The target is the mRNA-degrading endonuclease RelE of the RelBE toxin-antitoxin system from Actinomycetospora.

Target sequence: MYRVETVGEDIDAAIDALPRDFVPAFDDLRSSLQEAPWDIGRPYVASNPRGSRTATFGPEGRGLVLYVVQERERVVALWQVTVAPI

Starting nanobody, numbered sequentially like the target: DVQLVESGGGLVQPGGSLRLSCAASGRTSSIYVMGWFRQAPGKEREFIGAIDVIFSDTYYAVSEKGRFTISRDNSKNTLYLQMNSLRPEDTAVYYCAAIKVFTLTSDPSDYDYWGQGTLVTVSS

The structures and binding outcomes described here are all predictions, with no measurements behind them.

The first variant carries D57R in CDR2, where the binder's Asp57 hydrogen-bonds to target Tyr44. Predicted affinity is essentially unchanged, and the starting nanobody remains the working design. Arg57 gives up the hydrogen bond and lies against the tyrosine instead, so one contact may compensate for the other.

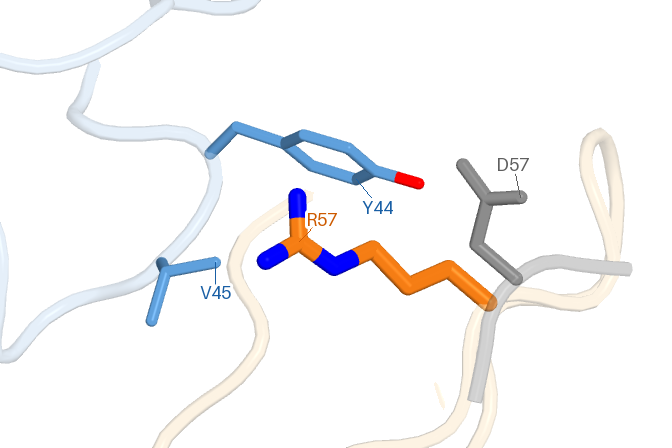
D57R beside target Tyr44 and Val45, with the old side chain in gray, the new one in orange and target residues in blue. Each close-up shows one of several predicted models, with close polar atoms joined by dashes; the text goes by what most predictions agree on, which may be fewer bonds.

In CDR3, T103K replaces a threonine that hydrogen-bonds to the backbone of target Pro43 and rests against Ala46. The variant scores far below the working design and is dropped. It has no reliable bound model, but a long, charged lysine probably cannot reproduce threonine's close approach to the target backbone.

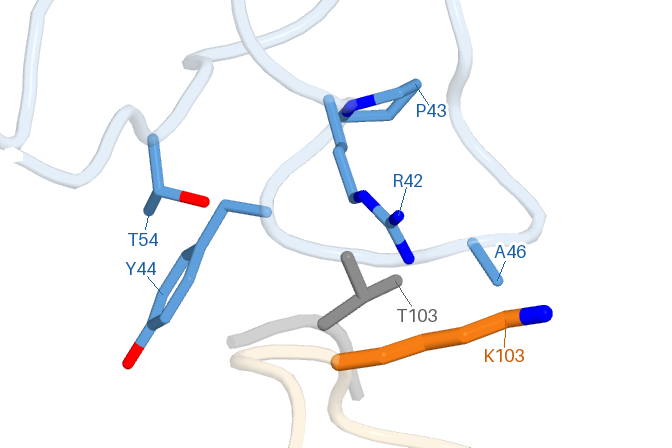
T103K with target Arg42, Pro43, Tyr44, Ala46 and Thr54.

T105L alters another CDR3 threonine, one that only grazes target Ala46. Predicted affinity decreases sharply, so Thr105 stays. The complex can no longer be placed with confidence, and so slight an original contact does not explain why.

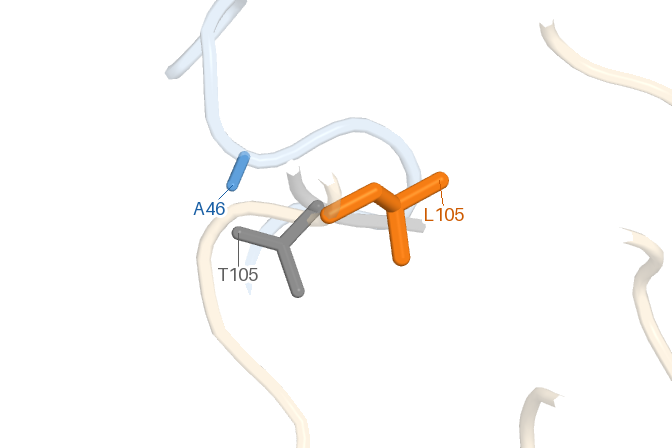
T105L overlaid on the earlier design's pose, near target Ala46.

The binder's Phe102 sits against target Tyr44, Thr54 and Leu64, with a hydrogen bond from its backbone to Thr54. The substitution F102L is expected to enhance affinity, and it enters the working design. Leu102 keeps all these contacts, while binder Asp57 now also presses against Tyr44. A smaller, more flexible hydrophobic side chain may simply fit this space better than a flat ring.

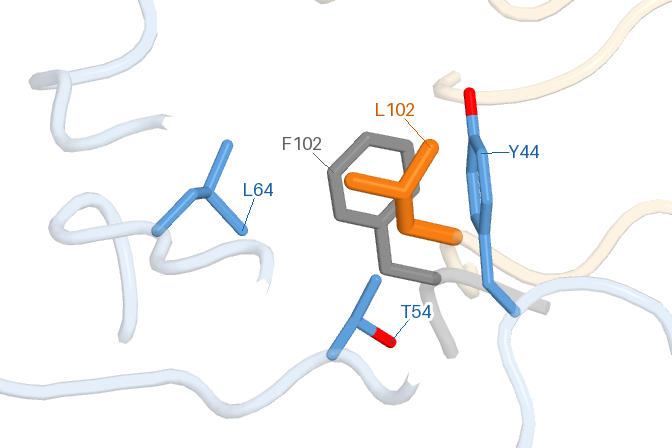
F102L among target Tyr44, Thr54 and Leu64.

L102V shortens the new leucine where it meets target Tyr44, Thr54 and Leu64. The change is predicted to be harmless but no help, and leucine is retained. Valine keeps the same partners and the backbone hydrogen bond, while binder Phe55 trades a contact with target Thr82 for one with Tyr44. The site seems content with either aliphatic residue.

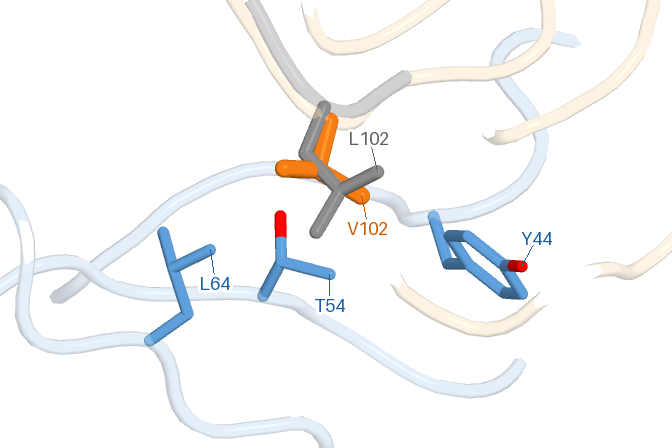
L102V among target Tyr44, Thr54 and Leu64.

L104D changes a CDR3 leucine that forms backbone-to-backbone hydrogen bonds with target Tyr44 and Ala46 and leans on Tyr44 and Val45. It is expected to reduce affinity greatly and is set aside. No dependable pose emerges. A likely cause is the cost of stripping water from a carboxylate to put it against a largely nonpolar surface.

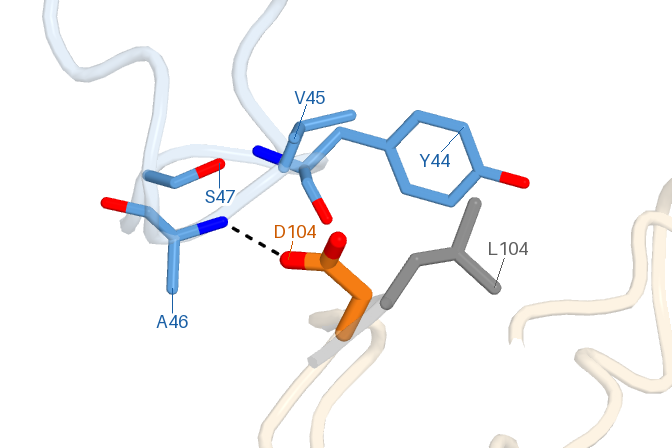
L104D with target Tyr44, Val45, Ala46 and Ser47.

Back in CDR2, D52S replaces an aspartate that both touches and hydrogen-bonds to target Tyr44. This variant scores about level with the working design, which keeps Asp52. Serine preserves both interactions, and binder Phe55 gains a contact with the same tyrosine. A small hydrogen-bonding group appears sufficient here, with or without a charge.

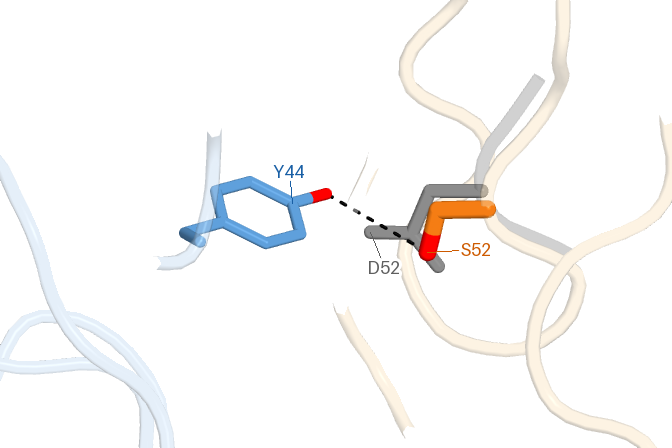
D52S beside target Tyr44.

The binder's Ile54 contacts target Leu64, and I54F puts an aromatic ring in its place. The substitution is predicted to be very harmful and is not kept. Phe54 reaches target Ala84 and Pro85 as well as Leu64, and binder Phe55 picks up Tyr44, but binder Leu102 loses touch with Leu64. The ring may disturb the neighbouring packing at a cost its added contacts cannot repay.

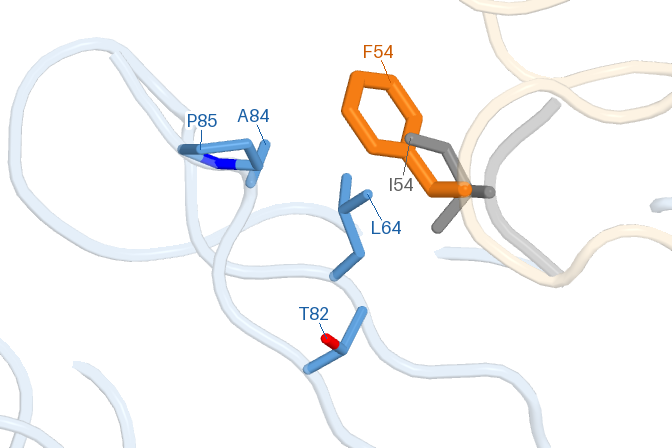
I54F with target Leu64, Thr82, Ala84 and Pro85.

F55W enlarges the adjacent CDR2 residue, a phenylalanine lying on the target's strands at Leu66, Gln80 and Thr82. Predicted affinity increases, and Trp55 joins Leu102 in the working design. The tryptophan keeps those partners, extends to target Tyr44 and Leu64, and hydrogen-bonds to Thr82, which binder Ile54 now touches too. Indole probably suits this mixed surface because it combines a broad nonpolar face with an NH donor.

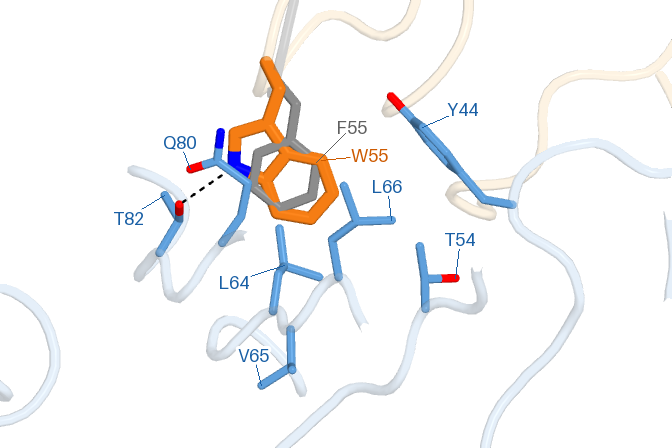
F55W with target residues including Tyr44, Leu64, Leu66, Gln80 and Thr82.

In CDR1, S29Y replaces a serine that touches Ile86 at the end of the target chain. Predicted affinity hardly moves, so Ser29 remains. Tyrosine meets the same isoleucine and finds no new partner, suggesting that its extra bulk goes unused.

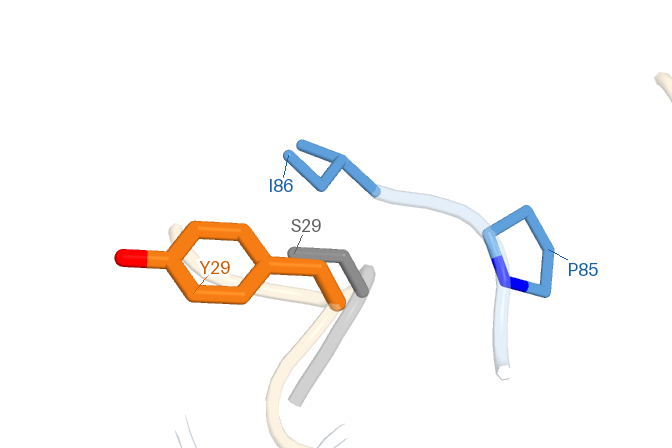
S29Y near target Pro85 and Ile86.

W55Q puts glutamine in place of the tryptophan that spans target Tyr44, Leu64, Leu66, Gln80 and Thr82 and hydrogen-bonds to the last of these. The result scores far below the working design, and Trp55 stays. Gln55 makes only a hydrogen bond to Tyr44. Binder Ile54 and Asp57 lose their packing against Thr82 and Tyr44, respectively, while binder Tyr32 leaves target Ala84 for Thr56 and hydrogen bonds to the backbone of Gly61 and Arg62. These new interactions apparently cannot replace the aromatic cover over the strands.

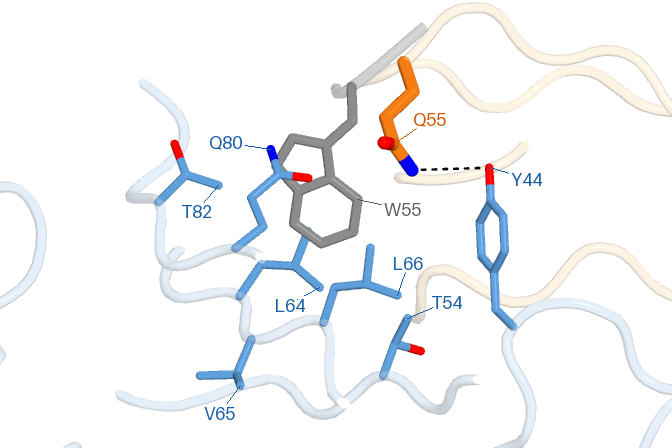
W55Q with target residues including Tyr44, Leu64, Leu66, Gln80 and Thr82.

L104W brings a large ring to the position where leucine lies against target Tyr44 and Val45 and pairs with the target backbone. A large decrease in predicted affinity follows, and the variant is discarded. The backbone hydrogen bonds and the Val45 contact survive, but packing against Tyr44 does not. Binder Tyr32 also loses target Ala84, and binder Tyr59 its hydrogen bond to target Ser47. Tryptophan may be too bulky to settle where leucine does.

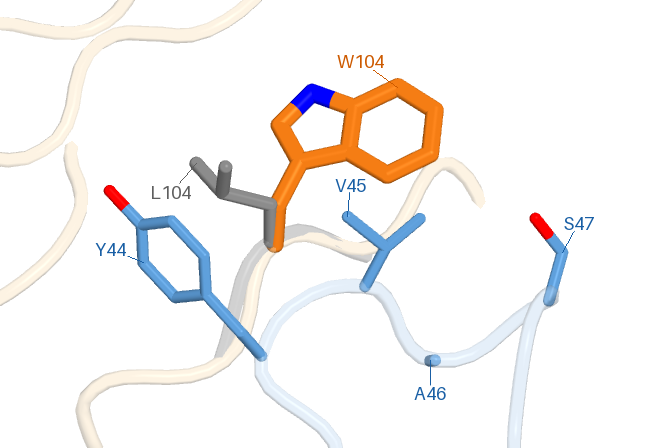
L104W with target Tyr44, Val45, Ala46 and Ser47.

With L104T, a small polar residue takes leucine's place beside target Tyr44 and Val45. This is predicted to be strongly harmful, and leucine again stays. Threonine holds the backbone hydrogen bonds but packs against neither residue. Elsewhere, binder Asp52, Ile54 and Trp55 lose packing with target Tyr44, Thr82 and Leu64, respectively. Backbone pairing alone seems insufficient.

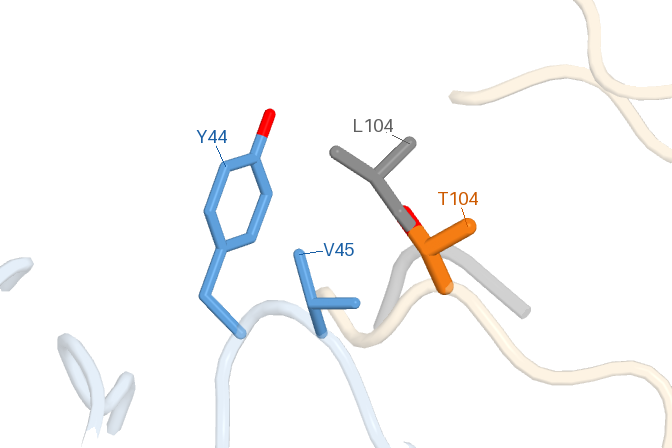
L104T beside target Tyr44 and Val45.

Y32F removes the hydroxyl from a CDR1 tyrosine that, in the working design, contacts target Leu64 and Ala84. The variant scores above the working design and replaces it. Phe32 keeps Leu64 and exchanges Ala84 for target Arg62, to which the backbone of binder Ser29 now hydrogen-bonds. Losing the hydroxyl may let the ring, and the loop with it, sit more comfortably against the target.

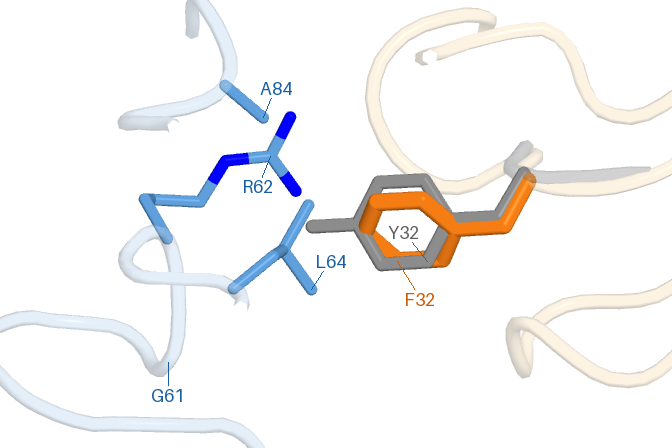
Y32F with target Gly61, Arg62, Leu64 and Ala84.

L104V substitutes a shorter hydrophobic residue for the leucine touching target Tyr44 and Val45. It is expected to reduce affinity substantially and is not adopted. Like threonine, valine retains the backbone pairing and loses the packing, which points to reach and shape mattering beyond hydrophobicity. The hydrogen bonds from binder Ser29 to target Arg62 and binder Tyr59 to target Ser47 also disappear, as does the packing of binder Asp57 against Tyr44.

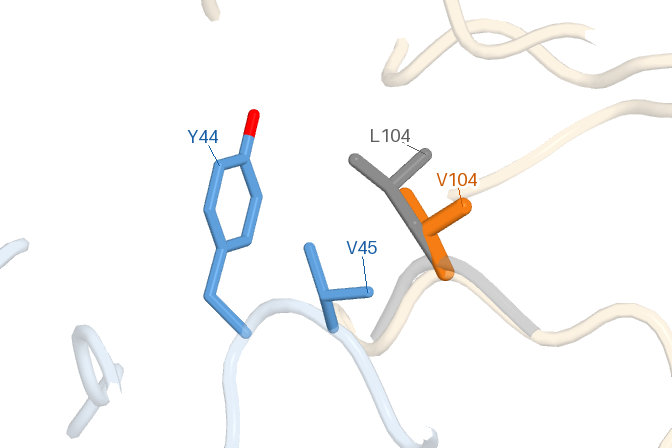
L104V beside target Tyr44 and Val45.

L104R places a long, positively charged side chain where that same leucine meets target Tyr44 and Val45. Predicted affinity decreases steeply, leaving the working design as it is. There is no trustworthy bound structure to inspect, but this nonpolar patch seems no more hospitable to arginine than to aspartate.

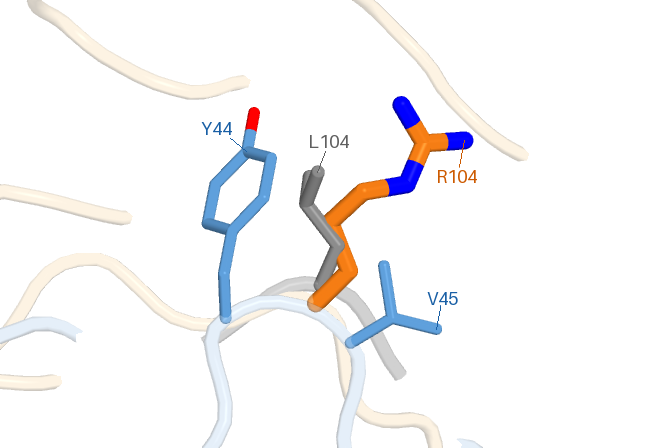
L104R beside target Tyr44 and Val45.

The best design overall carries Y32F/F55W/F102L. It scores far above the starting nanobody, and its interface is modelled with confidence.

Final sequence: DVQLVESGGGLVQPGGSLRLSCAASGRTSSIFVMGWFRQAPGKEREFIGAIDVIWSDTYYAVSEKGRFTISRDNSKNTLYLQMNSLRPEDTAVYYCAAIKVLTLTSDPSDYDYWGQGTLVTVSS

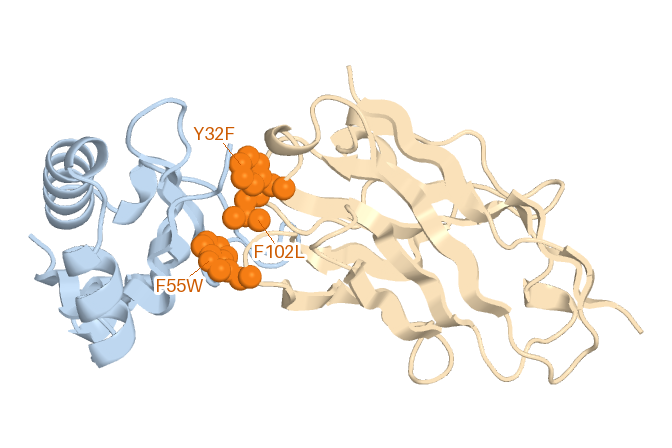
The whole final complex, with the target in pale blue, the binder in pale orange and the Y32F/F55W/F102L side chains as orange spheres.

The predictions favor a binder that surrounds target Tyr44 and covers the nearby strands around Leu64 with well-fitted hydrophobic side chains. In CDR3, that means leucine at 104, which supplies both backbone pairing and packing, a modest aliphatic residue such as leucine or valine at 102, and threonine at 103 to hydrogen-bond to the target backbone. In CDR2, they favor tryptophan at 55, spanning the strands and bonding to target Thr82, with isoleucine beside it at 54. In CDR1, phenylalanine is preferred to tyrosine at 32.

Binder positions 29, 52 and 57 look more forgiving, though each is tested with only one alternative. The changes to avoid are a charged, shorter or bulkier residue at 104, lysine at 103, leucine at 105, phenylalanine at 54 and glutamine at 55. In these models, extra size helps only where it fills available surface without displacing a neighbour's contacts.